# A minibinder against a Gracilibacillus oxidoreductase domain

The binder covers a patch of hydrophobic strand residues, an adjoining helix and the surrounding loops of a Gfo/Idh/MocA-like oxidoreductase N-terminal domain-containing protein from Gracilibacillus.

Target sequence: MSLKEVQVLPIKVGIVGLGLQGSKYASLIYDRQVKGMQLTAVSSRSTEKRDYVQERFKDVLFYHDYRDLLNESLVDAVIICVPHFQHVAVAIEALSRNKHVLAEKPLSVHTKELEPLRQIAEQKSDLCFGIIFNQRTKPAVSKTEGFIVK

Starting binder, 63 residues: MSFFEEFFENFRDVNFSRSFEFRVRIQLVIYALEGGDDEEFRRMDDEIDRKFEEAAEEYRRRQ

A model of the two together, with the target as the first chain:
Amino acid sequence: MSLKEVQVLPIKVGIVGLGLQGSKYASLIYDRQVKGMQLTAVSSRSTEKRDYVQERFKDVLFYHDYRDLLNESLVDAVIICVPHFQHVAVAIEALSRNKHVLAEKPLSVHTKELEPLRQIAEQKSDLCFGIIFNQRTKPAVSKTEGFIVK
Amino acid sequence: MSFFEEFFENFRDVNFSRSFEFRVRIQLVIYALEGGDDEEFRRMDDEIDRKFEEAAEEYRRRQ
Repeated sequence: MSLKEVQVLPIKVGIVGLGLQGSKYASLIYDRQVKGMQLTAVSSRSTEKRDYVQERFKDVLFYHDYRDLLNESLVDAVIICVPHFQHVAVAIEALSRNKHVLAEKPLSVHTKELEPLRQIAEQKSDLCFGIIFNQRTKPAVSKTEGFIVK
Repeated sequence: MSFFEEFFENFRDVNFSRSFEFRVRIQLVIYALEGGDDEEFRRMDDEIDRKFEEAAEEYRRRQ
């Protein structure tokens, strides 16, 4: 690649959590090859999924610990698909490591936990932070409320 | 009004940034996950990618 990069490199995406939704994101980005995006890493507390990922998603890195995924220079953005009680902590750490964040499902309802997340999102104004509401019974609402725009 | 209609109408006024690009491209992922039409998905993906490639070329020309 020439100095200053002649072409825009793909946004390298990591997925934290390989439950049903995390697997759907992984498959969509990998199979449909959304232009300008590349799945580069996934993490799951279920270490038995390592072989599945290595066979299903060629060249995608597997991490047991999401913090190791967040240390990866091959990840620019993360999609967070873990149980909702973990969303806030993972999102805060991802933003603090300068990763763009998309969080699946509503974040924690504990207001005191949301204040540090809001603060870091404001401080990191160059980073994307959004939330997806997966409510199939109300598609129009999902289109409009799928993001919290700072 | 849809996110994509606003994007196509206003693209010339948008500075290139990784944050903005991620926001735009992730909307395609969301569209597909919500059962969006495959043909429309591909059309939007191609057009959005073309717009970002044009913006990158324009930036390089000004260097």

The binder's second helix lies across target I11, M37, L102 and C128 and reaches target K24, Y25 and L28. Its third helix runs beside target R32 to K35. All structures and binding effects here are computed, not measured. Each candidate is built on the running best and compared with it, beginning with the starting binder.

## The K35 loop and its surroundings

The first candidate swaps D to Q at position 38 and D to I at position 49, a change predicted to reduce affinity greatly. Binder D38 forms a salt bridge with target R32, and D49 rests against target K35. The variant has no reliable placement. Removing acids beside basic residues may explain this, though the swaps cannot be separated.

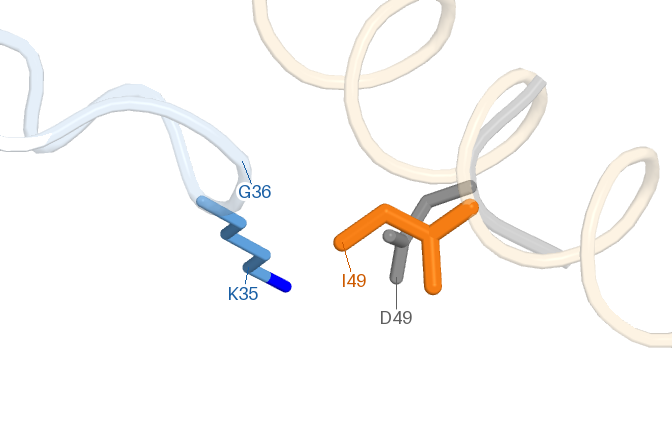
D to I at position 49 near target K35 and G36, with the old side chain gray, the new one orange and target residues blue. Each close-up shows one of several predicted models, with close polar atoms joined by dashes; a bond that most other predictions lack is treated as absent in the text.

With R to Q at position 25, predicted affinity is severely compromised. Binder R25 lies along target K35, G36 and M37 and hydrogen-bonds to the K35 backbone. Glutamine, which yields no dependable pose, may be too short to do the same.

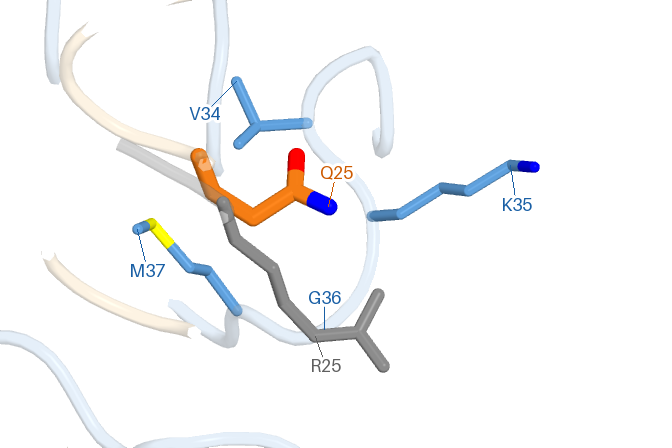
R to Q at position 25, with target V34, K35, G36 and M37.

Combining R to E at position 25 with D to F at position 45 is highly detrimental to modelled binding. Both original side chains hydrogen-bond to the backbone of target K35. The new complex is uncertain, but glutamate cannot donate arginine's bond, and phenylalanine has no polar group.

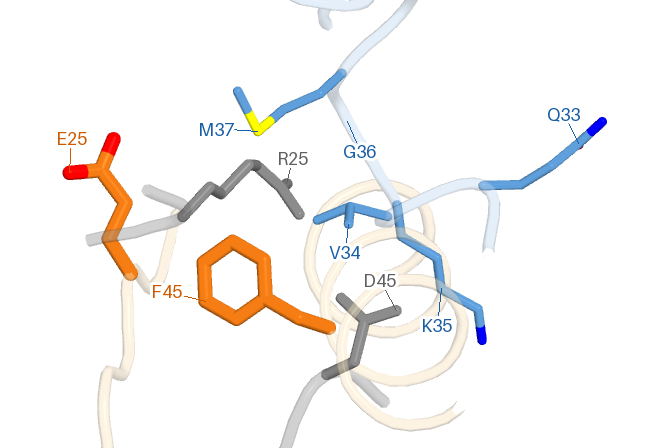
R to E at position 25 and D to F at position 45, laid onto the earlier pose beside target Q33 to M37.

## Along the second helix

Swapping S to T at position 19 and L to E at position 33 is predicted to be affinity-neutral. Binder T19 touches target H100 and C128, and its backbone partner for hydrogen bonding becomes target D126 instead of C128. Binder E33 keeps leucine's contacts with target K24, Y25 and L28, adding a salt bridge to K24 and a hydrogen bond to target Q21. The extra polar contacts bring no net gain, so the starting binder stays.

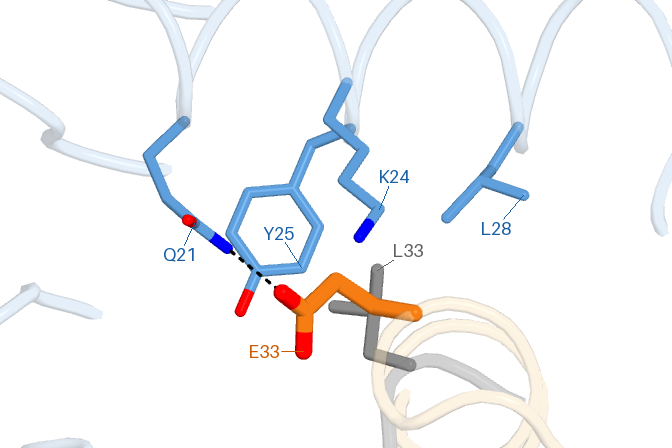
L to E at position 33, with target Q21, K24, Y25 and L28.

For F to Q at position 22 with R to S at position 25, expected affinity falls steeply. Binder F22 sits among target I11, M37, A77, H100, L102 and C128, a mostly hydrophobic pocket that seems ill suited to an amide. The variant cannot be placed reliably, and losing R25 might alone account for that.

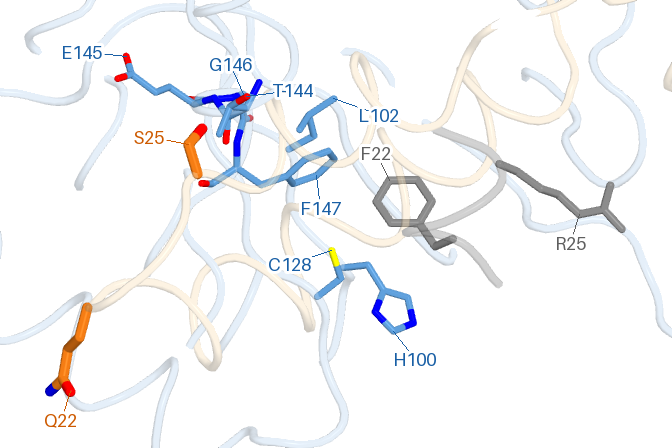
F to Q at position 22 and R to S at position 25, laid onto the earlier pose near target H100, L102, C128 and F147.

Pairing L to I at position 28 with D to L at position 45 is very harmful to predicted binding. Binder L28 only grazes target V34, whereas D45 bonds to the backbone of target K35. Leucine cannot make that bond, a plausible cause, though there is no trustworthy pose to confirm it.

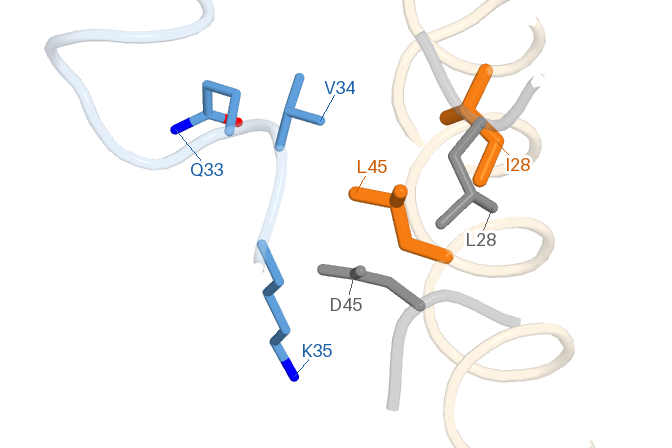
L to I at position 28 and D to L at position 45, with target Q33, V34 and K35.

The candidate with F to L at position 22 and R to V at position 23 has lower predicted affinity. Binder L22 stays in the pocket but no longer reaches target M37, while position 23 moves from target C128 to F147. A less completely filled pocket may be responsible, but either swap could contribute.

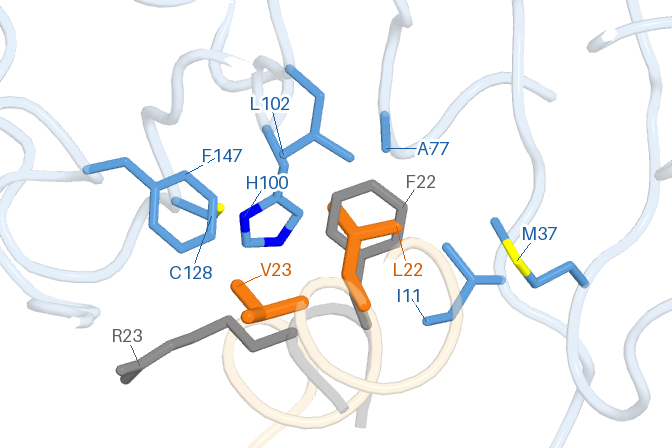
F to L at position 22 and R to V at position 23, with target I11, M37, L102, C128 and F147.

With L to A at position 33, predicted affinity is improved. Alanine gives up target L28, still touches target K24 and Y25, and gains a hydrogen bond from its own backbone to K24. A small side chain may let the helix end settle closer. Elsewhere, binder R23 gains target V149 and binder V29 loses target L28. This candidate becomes the running best.

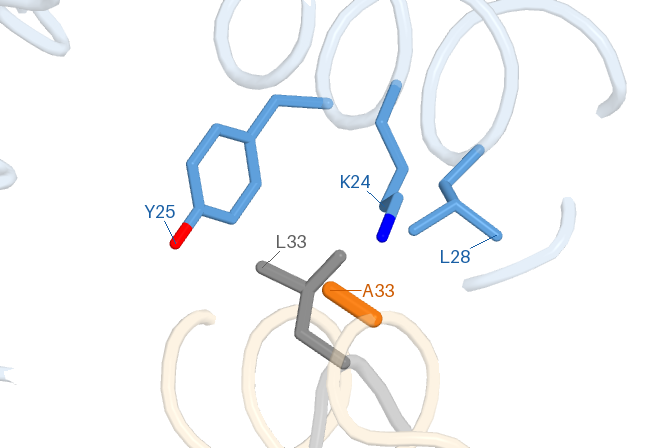
L to A at position 33, with target K24, Y25 and L28.

Swapping E to K at position 6 and R to K at position 23 is neutral for modelled binding and is not kept. Position 6 has no lasting target contact either way. Binder K23 holds target C128 but loses V149, suggesting that the latter matters little.

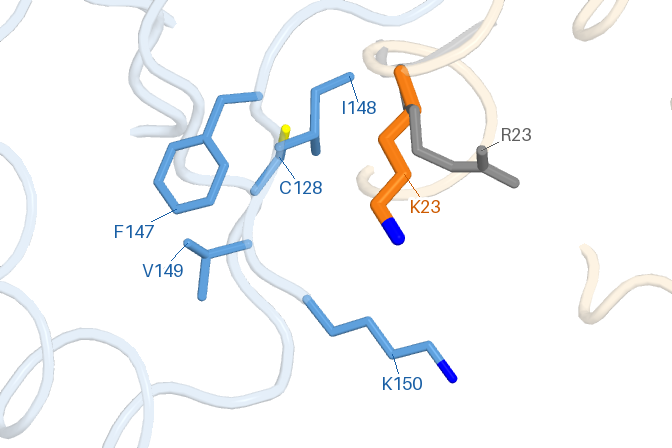
R to K at position 23, with target C128 and F147 to K150.

On this running best, R to Q at position 25 is predicted to cut affinity sharply. Glutamine still touches target G36 and M37 but loses K35, hydrogen bond included, and binder V29 loses target V34. New contacts from binder I26 to target M37 and binder Y59 to target L3 do not compensate. Arginine's reach to the loop backbone appears important.

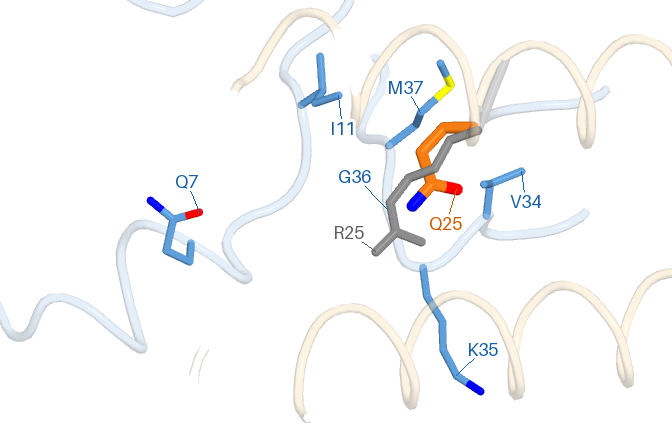
R to Q at position 25, with target I11 and V34 to M37.

For I to V at position 30 with A to L at position 32, expected affinity is essentially unaltered. Binder I30 contacts target L102 and I132, while the shorter valine only brushes target Y25 and L102. Binder L32 meets target L28, as alanine does. The swaps may offset each other or both matter little, and neither is kept.

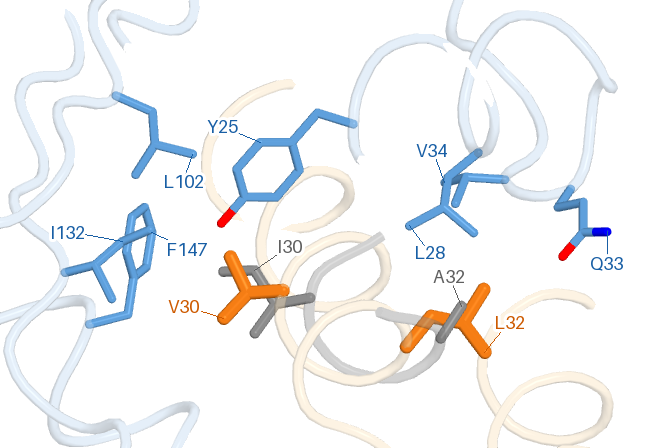
I to V at position 30 and A to L at position 32, with target Y25, L28, L102 and I132.

## The target's N-terminal stretch and the rim

Combining E to Y at position 53 with R to N at position 60 is neutral for predicted binding, leaving the running best in place. Position 53 goes from no stable contact to grazing target V8. Position 60 trades target L3 for faint contacts with target K4 and E5. This periphery seems to contribute little.

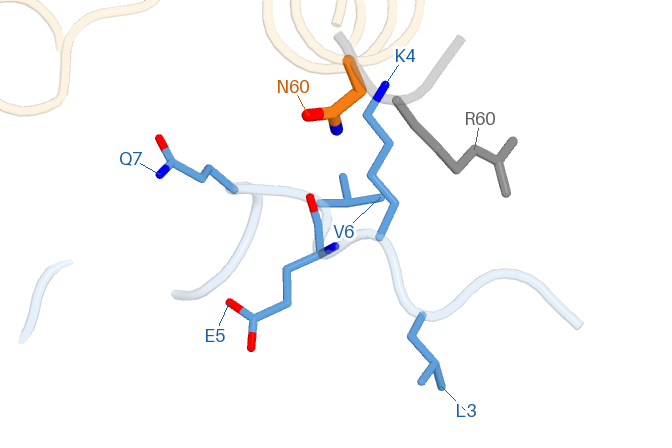
R to N at position 60, with target L3 to Q7.

E to N at position 21 is an affinity-reducing swap in the model. Both side chains lie against target I11, so the contacts do not explain the loss. Asparagine's lower helix propensity or lack of charge might.

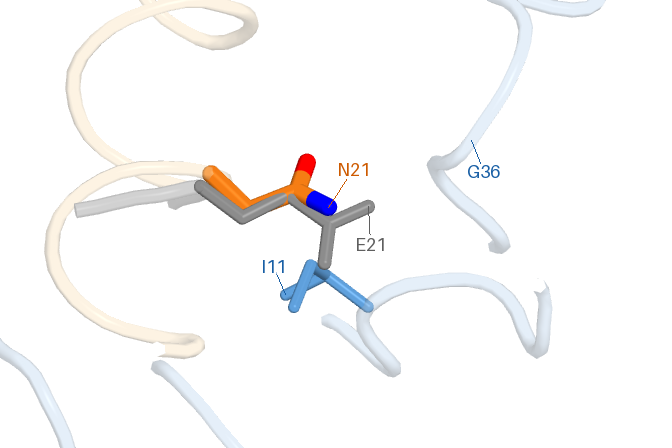
E to N at position 21, with target I11 and G36.

With S to A at position 19 and A to L at position 32, predicted affinity rises. Binder A19 replaces serine's hydrogen bonds to the backbone of target C128 and K150 with nonpolar contact to target L127 and C128. Binder L32 now reaches target R32 as well as target L28. Snugger packing at both ends of the helix may help, though neither swap is tested alone. Both join the running best.

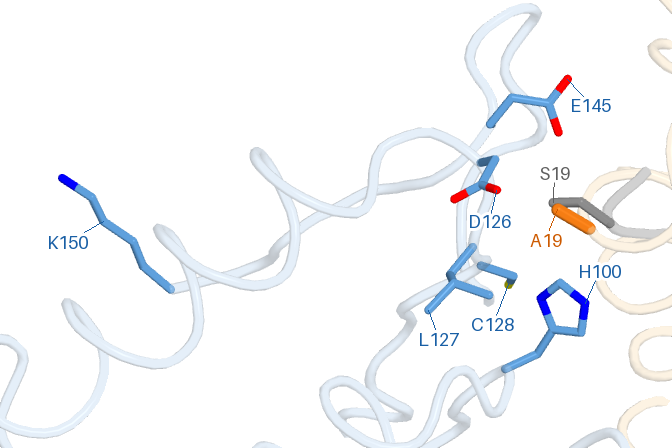
S to A at position 19, with target H100, D126, L127, C128 and K150.

Pairing E to D at position 21 with R to T at position 25 is strongly detrimental to computed binding. Both swaps shorten side chains, one facing target I11 and the other target K35 to M37. No credible pose emerges, and the loss fits earlier results at both positions.

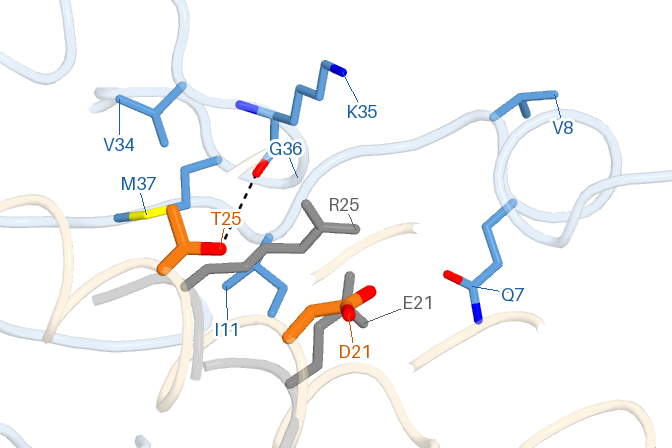
E to D at position 21 and R to T at position 25, with target I11 and V34 to M37.

## The binder's scaffold and the interface core

Swapping V to P at position 14 and M to L at position 44 is predicted to enhance affinity, and both are carried forward. Neither position steadily touches the target, before or after. Binder V29 gains target M37, while binder R23 loses target C128. The effect is presumably indirect, perhaps from a stiffer loop at position 14 or a better-seated third helix.

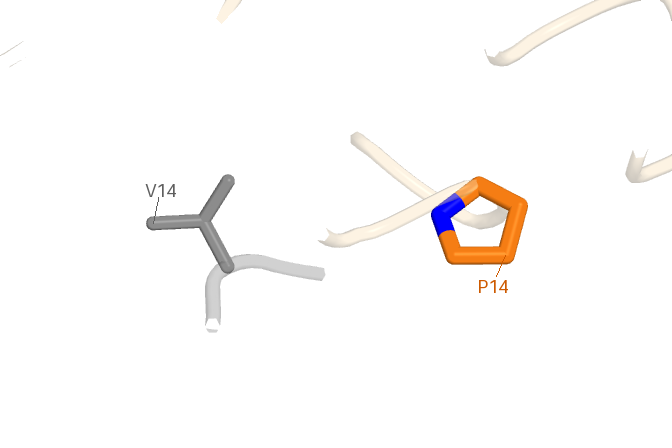
V to P at position 14, with the old binder laid onto the new pose and no target residue near enough to draw.

For E to R at position 21 with V to L at position 29, expected affinity is badly compromised. Binder R21 only skims target V6, L9 and I11. Binder L29 keeps target Y25, L28 and I29 but loses M37. Binder R25 shifts its packing from target K35 to V34, and I26 from target I79 to M37. The larger leucine may displace the helix, though the charge reversal could also matter.

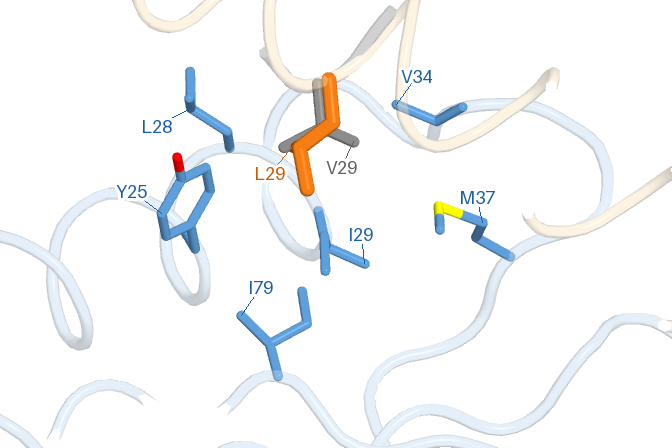
V to L at position 29, with target Y25, L28, I29, V34, M37 and I79.

Combining R to Q at position 25 with V to L at position 29 is very damaging to predicted binding. Both original residues touch target M37, and the variant finds no dependable pose. Since the glutamine swap is costly alone, this says little about leucine.

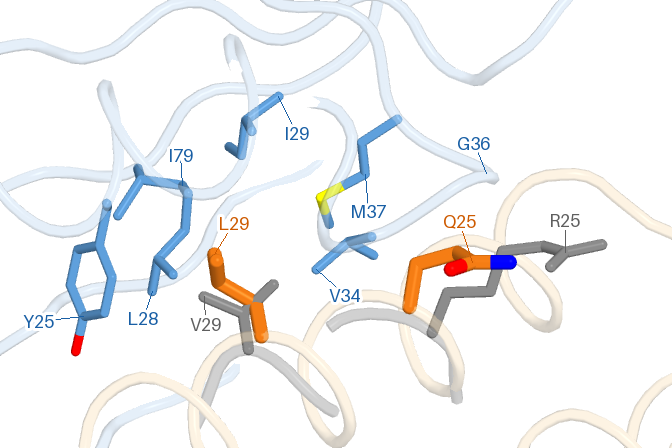
R to Q at position 25 and V to L at position 29, with target Y25, L28, I29, G36 and M37.

The candidate with R to K at position 23 and R to Q at position 25 has reduced predicted affinity. Position 23 leaves target F147 and just brushes C128. Binder Q25 keeps target G36 and M37 but again loses the bond to K35, the likelier cause, and binder V29 loses target L28 and M37.

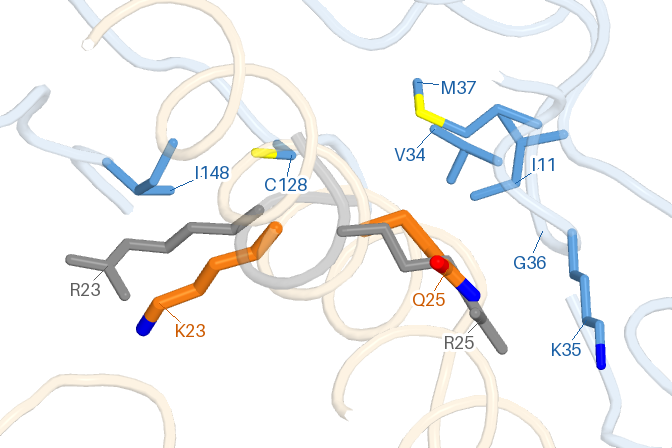
R to K at position 23 and R to Q at position 25, with target I11, K35, G36, M37 and C128.

## What the target wants

The best design carries P14, A19, L32, A33 and L44. Its modelled interface is confident, and it is predicted to bind far better than the starting binder.

Final sequence: MSFFEEFFENFRDPNFSRAFEFRVRIQLVIYLAEGGDDEEFRRLDDEIDRKFEEAAEEYRRRQ

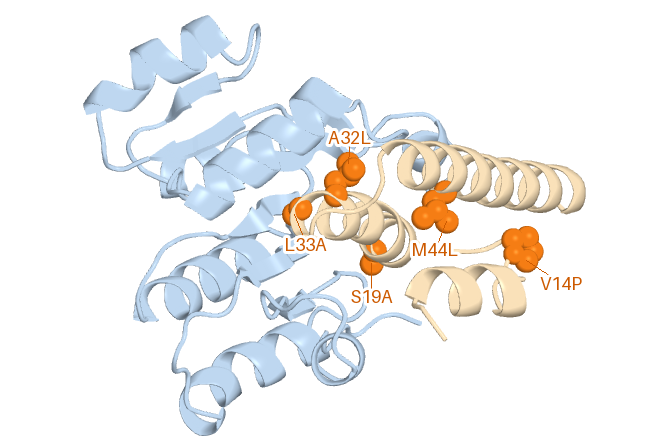
The final complex, with the target pale blue, the binder pale orange and side chains that differ from the start as orange spheres.

The predictions favor a hydrophobic second helix anchored by binder R25, which bonds to the backbone of target K35. Every candidate replacing that arginine fares worse. They also favor glutamate at position 21 and a small residue at position 33, where alanine accompanies a backbone bond to target K24.

Evidence from paired swaps is less direct. It favors F22 in the pocket around target M37 and L102, a compact V29, and acids at positions 38, 45 and 49 facing target R32 and K35. A19 with L32, and P14 with L44, help as pairs, while positions 6, 53 and 60 appear tolerant. The predictions argue against shortening R25, making position 22 polar, or putting hydrophobic residues in place of the acids along the target's basic loop.